This site asks an antibody to cover greasy and charged surface at the same time. Its strands expose valine, leucine, isoleucine and phenylalanine among arginines, while the adjoining loops mix lysines with carboxylates, so a side chain that suits one residue may be unwelcome to its neighbour. The target was a Roadblock/LAMTOR2 domain-containing protein from Vitrella brassicaformis, and the binder an antibody Fv.

Target: MASSRASQPAMVIDTTSGKILRRDGKFDGDAEAVAAAVGKVVRNTGRMINKAEALHRVTVTFENAEYVILPISKDETRVFKKA

Starting Fv: VH: QVQLPESGPRLVKPSETLSLTCSVSGESIDTDDAFWTWIRQHPGKGLEWIGNIILIEFTDYSPSLKTRLTISIDTSKNQFYLRLNSATAADTAVYYCARFTRFYTEDSWFNYGMDVWGQGTTVTVSS VL: DIVMTQSPLSLPVTPGEPASISCRSSQSIESSSGYSRLDWYLQKPGQSPQLLIYLVSNRFSGVPDRFSGSGSGTYFTLKISRVEAEDVGVYYCMQLTFFPPTFGQGTKVEIK

The two are predicted to dock like this:
């Protein structure tokens, strides 16, 4: 069976404010708290690199979950939650 | 060089599913640097964004089509797909696939544009 | 959805003369970070669209410098400093600051 999923938990957030712009699927727990935390991760991780580079992806792995964070632009970051 | 030929049936009967394939050549579709995109153009009218997919896991759909629309990707075939259920005459259009890709700006943030387009395929919905 | 309105819809031009196309949005397309994500595309007769300008004013690779874009807020302009015969076709603006992305209705540029 190919990669199959109906509604993988996903959000689009405003990179600057951490505000949720749109979302699909269920996030266990508080989606606003996750979004705010992701915003902080993107902003703080961006300080690790010089201005000739840009942050492409951050992966955060927990015991039973993985989040993939894609900083699309200064205005938009996409987040998926993997099982 | 990257190419995005569209393929699929050119005639679809009302109430059936419109199905198209975009075959990507010249690069791997399995990337986080591009959104793989469907655009359509109705006869004598302008362009309409349908939706896109990135990383197989994230799709964006036009709100007006979302209830009938599926966009999917097969990285092993380097292809992505459009399915539009319950077709009507209003779905008659030229369908394009396009690559929405990242460009750097001087402030080190990404910006996107549709830099590669397919040649387009005409789909007619008629009995 | 943000409506993009182009003017004029038809623009007959004489080769060698300047041309200007405007695009107005139904609301500001400036993001909280100050970016207006507005593209311009050209669809030449019988061809697929091609990218000319992204992020209001950045020429895409290979686009001649006679094309320039400007604007902010709700009003944007594409200018061609000296129109050439190869510039005929339909020009579209597209906003992608706010979901969903939306196109203007197009401006047909043709030689008179």
């Amino acid at each position: 069976m190919a990669s199959s999923r109906a509604s993988q938990p996903a959000m689009v957030i405003d990179t600057t404010s951490g505000k949720i712009l749109r979302r699909d699927g269920k996030f266990d727990g508080d989606a606003e708290a996750v979004a705010a935390a992701v915003g902080k991760v993107v902003r703080n991780t961006g300080r690790m690199i010089n201005k000739a580079e840009a942050l492409h992806r951050v992966t955060v792995t927990f015991e039973n979950a993985e989040y993939v964070i894609l900083p699309i632009s200064k205005d938009e970051t996409r987040v998926f939650k993997k099982a | 060089q990257v190419q995005l030929p569209e393929s699929g049936p050119r005639l679809v009967k009302p109430s059936e599913t419109l199905s198209l394939t975009c075959s990507v050549s010249g690069e791997s579709i399995d990337t986080d640097d591009a959104f793989w995109t469907w655009i359509r153009q109705h006869p004598g009218k302008g362009l309409e964004w349908i939706g896109n997919i990135i990383l197989i896991e994230f799709t964006d759909y036009s709100p007006s089509l979302k209830t009938r629309l599926t966009i999917s990707i097969d990285t092993s075939k380097n292809q992505f797909y459009l399915r539009l259920n319950s077709a009507t005459a209003a779905d008659t259009a030229v369908y394009y696939c396009a690559r929405f890709t990242r460009f750097y700006t001087e402030d080190s943030w990404f910006n996107y544009g549709m830099d590669v387009w397919g040649q387009g395929t005409t789909v007619t919905v008629s009995s | 959805d943000i409506v993009m309105t182009q003017s004029p819809l038809s623009l007959p031009v004489t080769p060698g003369e300047p041309a200007s196309i405007s695009c107005r949005s139904s609301q500001s397309i400036e993001s909280s970070s100050g970016y207006s994500r507005l593209d311009w595309y050209l669809q030449k007769p019988g061809q697929s669209p091609q990218l000319l300008i992204y992020l209001v004013s950045n020429r895409f690779s290979g686009v001649p410098d006679r094309f320039s874009g400007s604007g902010s807020g709700t009003y944007f302009t594409l200018k061609i400093s000296r129109v050439e015969a190869e510039d005929v076709g339909v020009y579209y603006c597209m906003q992608l600051t706010f979901f969903p992305p939306t196109f203007g209705q197009g401006t047909k540029v043709e030689i008179k």

Every structure and every effect on binding described here was computed, not measured. Numbering runs sequentially along each chain, with H: and L: marking the antibody's heavy and light chains and target residues left unprefixed. Each variant was built on and compared with the reference, the best design up to that point.

For the H:L55F+H:Y104L+H:S108N variant, the interface was predicted to bind about as well as before. In CDR-H2, the new phenylalanine only grazed R57. In CDR-H3, H:L104 settled against A54, which the tyrosine had merely brushed, and H:N108 kept the serine's hydrogen bond to the K51 backbone. Added packing may have been offset by H:D33 losing its hydrogen bond to H56.

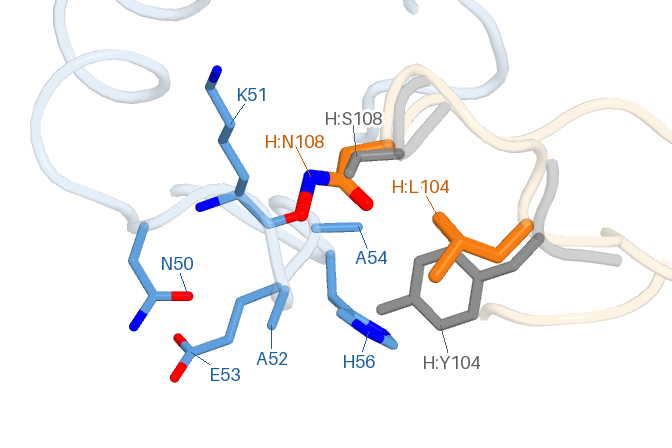
H:Y104L and H:S108N beside K51, E53 and A54, with old side chains gray, new ones orange and target residues blue. These views use one predicted model apiece and draw its polar contacts as dashes; the description keeps to bonds found in a majority of the models.

Between the reference and H:N52H+H:F58N+L:S32T, the prediction favored the reference. H:F58 had lain against A10, M11, V12 and R78, L:S32 had hydrogen-bonded to D14, and H:N52 had scarcely reached R78. The variant could not be placed reliably, though a small amide seemed a poor match for the ring's largely nonpolar surroundings.

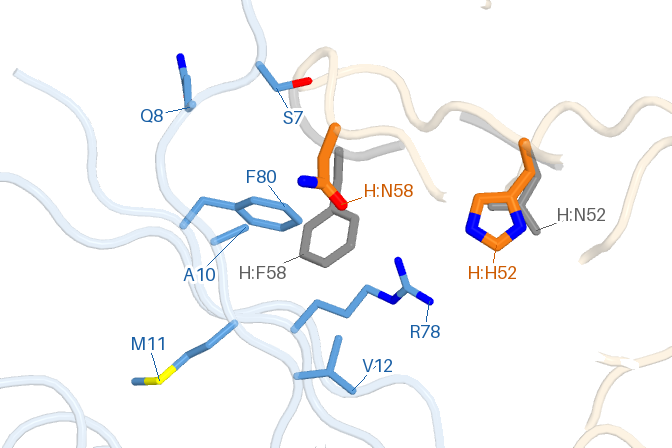
H:F58N and H:N52H near A10, M11, V12 and R78.

Giving the binder L:S33G+L:Y35F led to a predicted loss of binding. This stripped the hydroxyls from CDR-L1 residues that had hydrogen-bonded to D75 and rested on K74, respectively. Losing the serine's donor was a plausible cause, but no dependable pose emerged to support that.

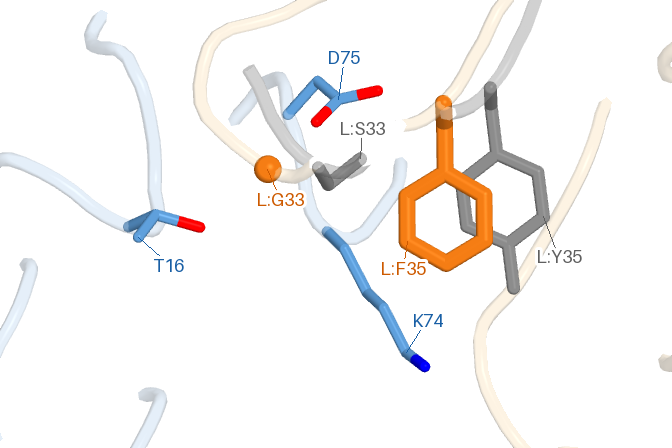
L:Y35F and L:S33G beside K74 and D75.

With H:F58V+H:Y104F+H:F110H, computed binding came out about equal to the reference. The pose shifted, and H:V58 met F80 in place of the ring's former partners. H:F104 packed on A54, H:H110 let go of it, and H:W109 gained both that alanine and a hydrogen bond to the L55 backbone. The rearrangement may have compensated for the smaller side chain at H:58.

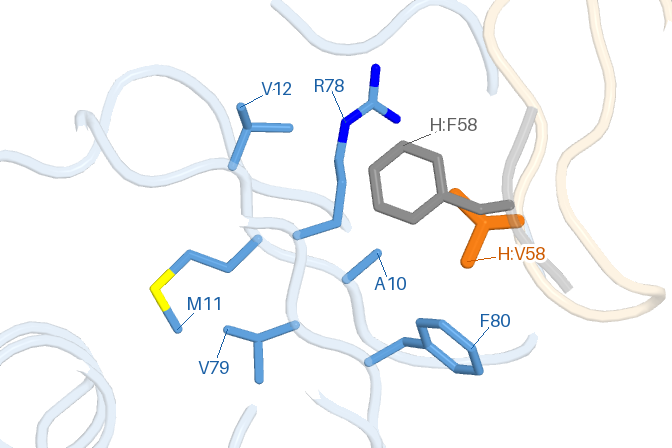
H:F58V among A10, M11, V12, R78 and F80.

The H:E57M+L:Y35W variant left predicted affinity essentially unchanged. The glutamate had only skimmed R5, whereas methionine reached F80, and tryptophan lay on K74 as tyrosine had. Both positions apparently had room for these hydrophobic side chains, without net benefit.

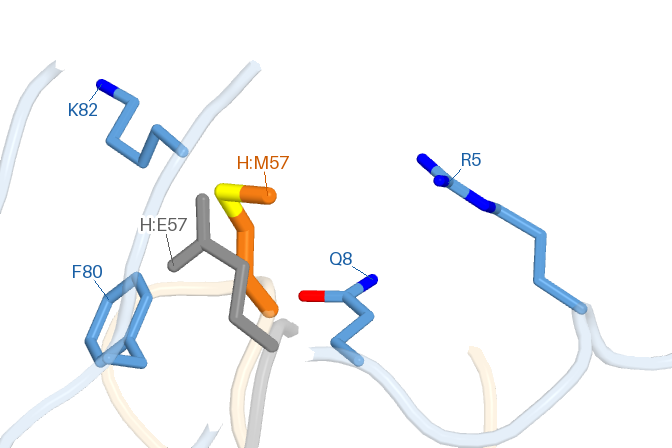
H:E57M near R5, Q8, F80 and K82.

For H:F35I+H:F58L, the modelled interface bound worse. H:F35 in CDR-H1 had covered I72 and R78, adjoining the patch under H:F58. Aliphatic side chains preserve hydrophobicity but lack a flat face to lay against arginine. That may have mattered, although the variant's pose was too uncertain to tell.

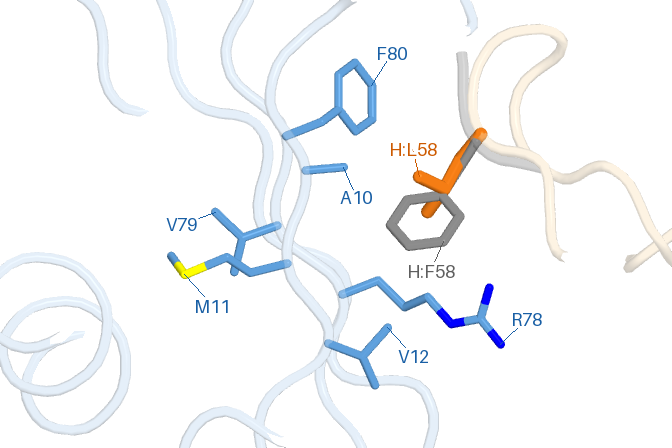
H:F58L near A10, M11, V12 and R78.

Of the reference and H:F58E+H:R102P+H:D107T, the reference was by far the better predicted binder. A carboxylate replaced the packing ring, and proline removed the arginine that had hydrogen-bonded to H56, while also constraining the CDR-H3 backbone. H:D107 had made only glancing contact with K74. Without a trustworthy pose, the damage could not be apportioned.

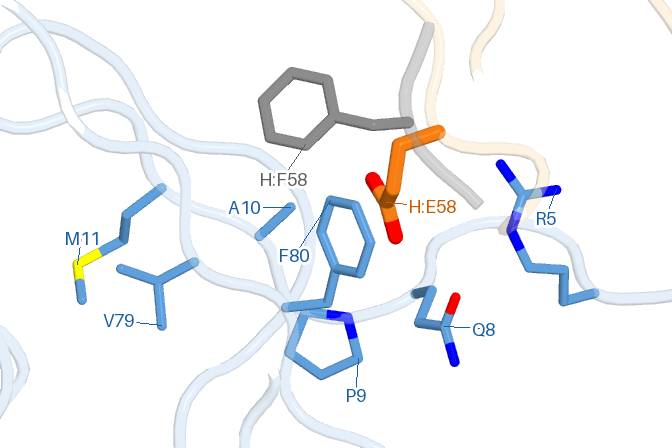
H:F58E near A10, M11, V79 and F80, with the variant laid onto the reference pose.

Introducing H:L55G+H:T59V improved predicted binding, and this variant became the reference. The leucine had held no steady contact, but the glycine backbone hydrogen-bonded to R57, and H:E57 formed a salt bridge with the same arginine. H:F58 left V12 and picked up L70 and V79. H:V59 stayed clear of the target. Glycine may have let CDR-H2 sit closer to the strands, though its effect was not separated from the valine's.

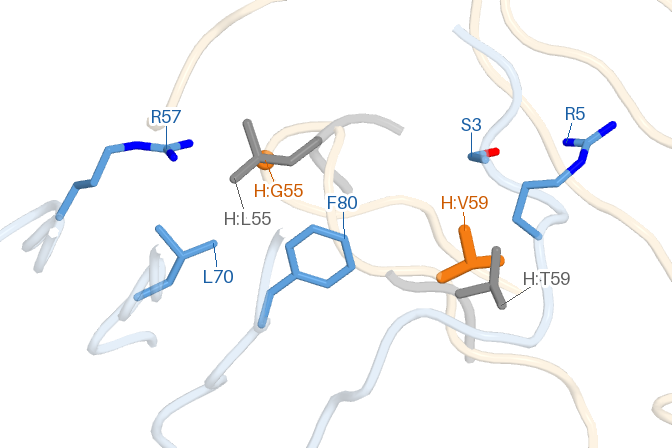
H:L55G and H:T59V near R5, R57, L70 and F80.

With H:A34V+L:E30V+L:T97S, computed binding came out stronger than for the reference, and these substitutions were also carried forward. None of these positions held a steady target contact before or after. H:I54 was now packed on L70 and H:F58 extended to V68, hinting at an indirect effect on loop seating, but the contacts did not explain how.

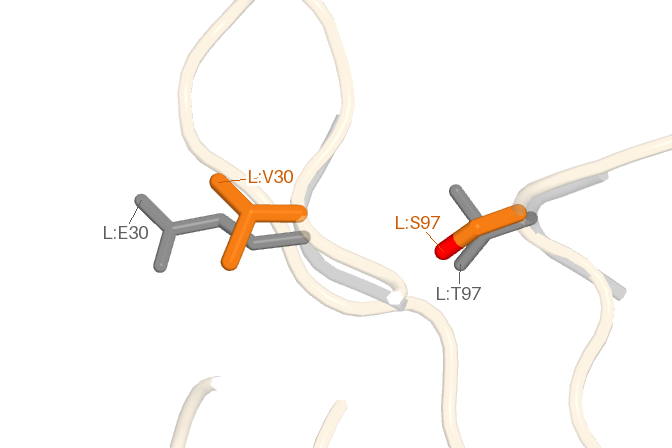
L:T97S and L:E30V, with no target residue close enough to be drawn.

The H:E106S+L:R37E variant lost predicted affinity. H:106 was out of contact either way, whereas L:R37 had formed a salt bridge with D75. The glutamate put negative charge beside that aspartate, making repulsion the likeliest explanation.

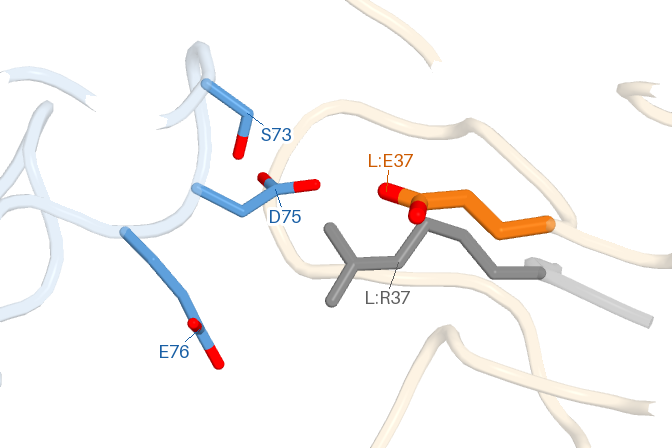
L:R37E beside S73, D75 and E76.

For H:E57I+H:F58G+H:Y104D, the interface was predicted to bind far worse. Isoleucine kept contact with F80 and added Q8, but gave up the salt bridge to R57. Glycine all but vacated the surface that H:F58 had covered across V68, L70, R78, V79 and F80, and H:D104 lost the tyrosine's hold on A54. H:I54 and H:G55 also lost their contacts with L70 and R57, so much of the CDR-H2 grip had gone.

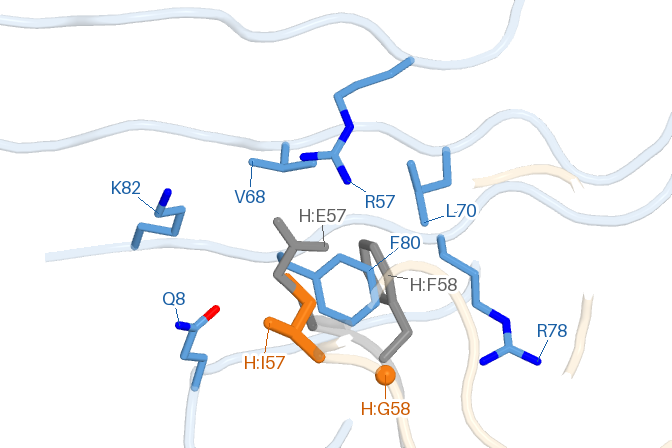
H:E57I and H:F58G near R57, V68, L70, R78 and F80.

Between the reference and H:G55N+L:F99G, the calculation favored the reference by a wide margin. Asparagine lost the backbone hydrogen bond to R57, and glycine in CDR-L3 removed the ring that had lain on R22. New CDR-H3 contacts with K51, H56 and K74 apparently could not make up for releasing these arginines.

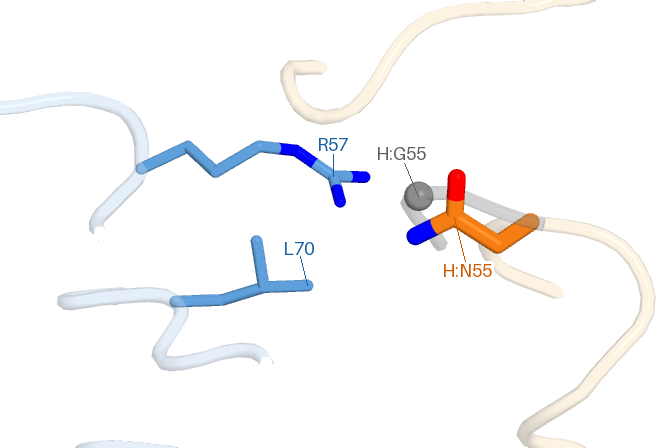
H:G55N near R57 and L70.

Adding H:F100D+H:D107S brought a predicted improvement in binding, and the variant became the reference. H:100 made no steady target contact in either form, and H:107 exchanged a backbone hydrogen bond to K74 for a light touch on K51. H:W109 gained a hydrogen bond to the P71 backbone, yet L:R37 lost its salt bridge to D75 and H:D60 came near the like-charged E76. CDR-H3 may have settled more favorably, but the contacts gave no clear account of the gain.

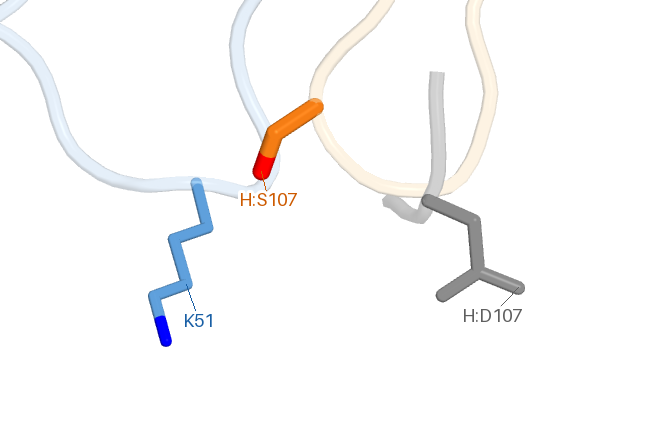
H:D107S near K51, with the earlier binder laid onto the variant's pose.

With H:I56G+L:Y35D, modelled binding came out weaker than for the reference. The tyrosine had by now only grazed K74; aspartate formed a salt bridge with it, but also approached D75. H:56 remained out of contact, yet the pose shifted, breaking the salt bridge from H:E57 to R57 and the hydrogen bond from H:R102 to the I72 backbone. Either substitution could have caused that movement.

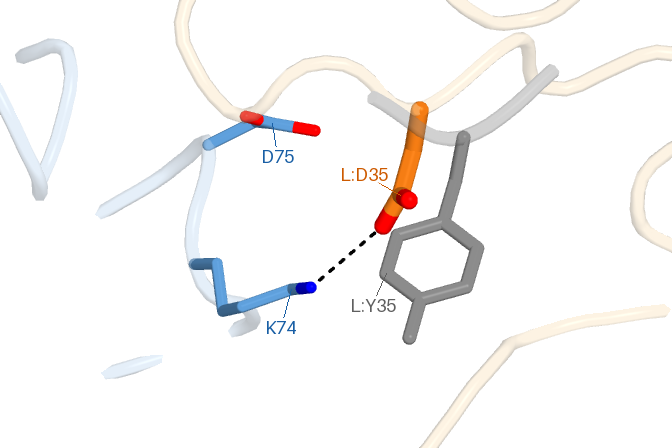
L:Y35D beside K74 and D75.

The H:S107R+L:F99L variant gave a drop in predicted affinity. Arginine placed positive charge next to K51, where serine had been innocuous. Leucine still packed on R22, though it cannot offer a ring's cation–π interaction. Both changes were plausible liabilities.

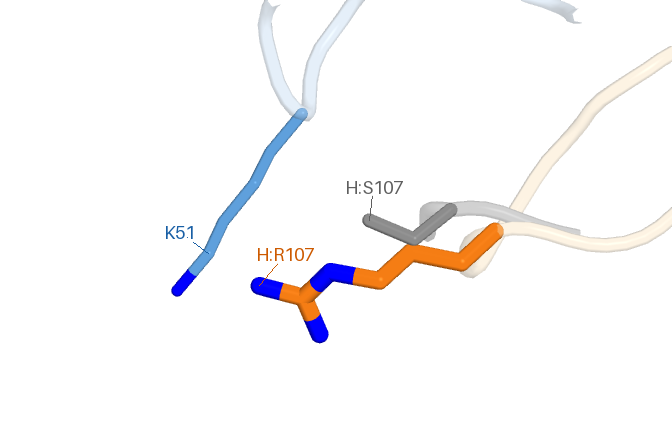
H:S107R beside K51.

For L:S31G+L:Y35D, the interface was predicted to bind much as the reference did. Glycine lost the serine's hydrogen bond to D75, but the L:S32 backbone supplied a new one, perhaps in compensation. This time L:D35 made no steady contact, so aspartate there was neither a reliable partner for K74 nor necessarily harmful.

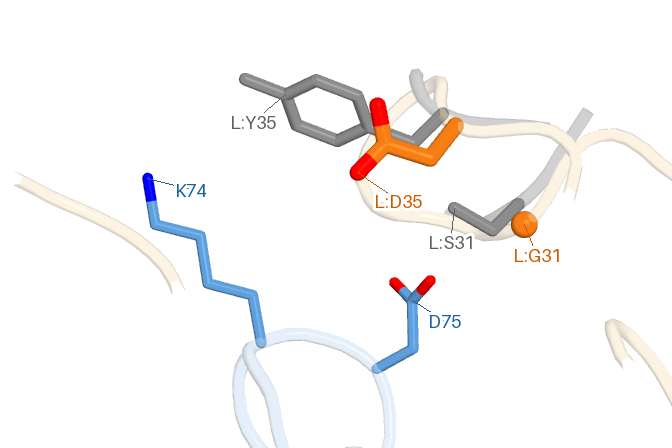
L:S31G and L:Y35D near K74 and D75.

Of the reference and H:Y104E+L:S33D, the reference was much the better binder in the prediction. H:E104 still touched A54 but lost the tyrosine's packing on E53 and hydrogen bond to its backbone. L:D33 stayed on K74, while the serine's hydrogen bonding to D75 gave way to a close approach of like charges. H:R102 and H:W109 also lost hydrogen bonds to the I72 and P71 backbone, respectively. Acids seemed ill suited to these already acidic spots.

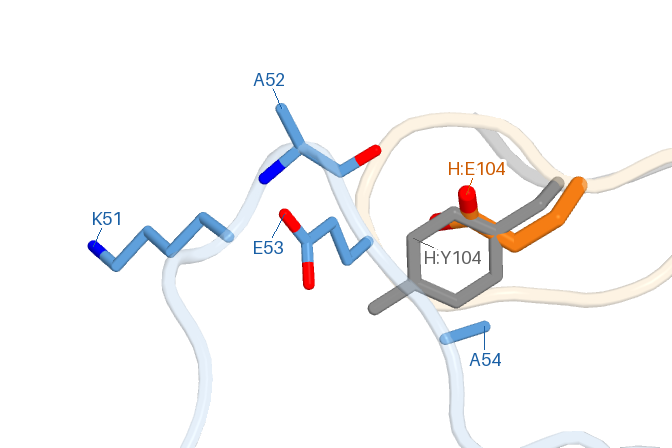
H:Y104E near K51, A52, E53 and A54.

The best design overall was therefore the one that combined H:A34V+H:L55G+H:T59V+H:F100D+H:D107S with L:E30V+L:T97S. It was predicted to bind far better than the starting Fv, although its modelled interface was only moderately confident.

Final Fv: VH: QVQLPESGPRLVKPSETLSLTCSVSGESIDTDDVFWTWIRQHPGKGLEWIGNIIGIEFVDYSPSLKTRLTISIDTSKNQFYLRLNSATAADTAVYYCARDTRFYTESSWFNYGMDVWGQGTTVTVSS VL: DIVMTQSPLSLPVTPGEPASISCRSSQSIVSSSGYSRLDWYLQKPGQSPQLLIYLVSNRFSGVPDRFSGSGSGTYFTLKISRVEAEDVGVYYCMQLSFFPPTFGQGTKVEIK

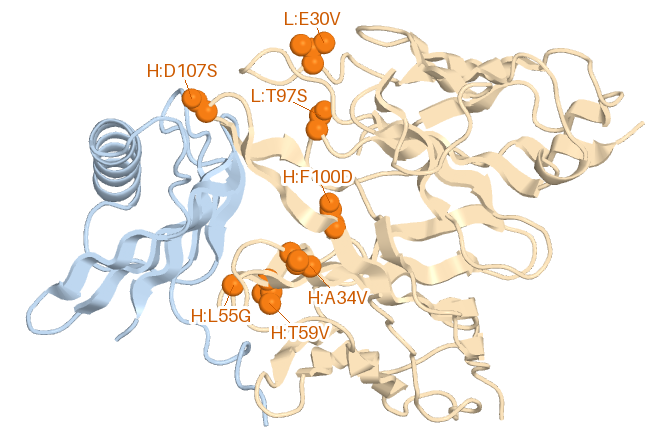
The whole final complex, with the target pale blue, the binder pale orange and side chains that differ from the start as orange spheres.

For this target, the predictions favored hydrophobic cover on the strands, ringed by matched polar groups. H:F58 spanned V68, L70, R78, V79 and F80, flanked by H:I54 on L70 and H:F35 on I72. Phenylalanine was the safest choice at H:58, since only the valine variant held level, and in a shifted pose. The target's arginines were served by acids and rings: H:D32 and H:E57 paired with R57, which also bonded to the H:G55 backbone, H:D60 paired with R22 and R78, and L:F99 lay on R22. In CDR-H3, H:W109 supplied a broad aromatic face and, with H:R102, hydrogen bonds to the target's backbone. H:104 tolerated bulky neutral side chains against A54, and H:107 did best as a small, uncharged serine. Around D75, the models preferred the small hydrogen-bond donors of CDR-L1, with L:S33 apparently harder to spare than L:S31.

The predictions argued against acids at L:33 and L:37 near D75 or at H:104 near E53, positive charge at H:107 beside K51, and removal of the rings at H:58 and L:99. Because substitutions always came in groups, these preferences remain inferences. Most of those retained made little or no direct contact, so the predictions also favored exploring residues that may shape the loops while leaving the main contact side chains in place.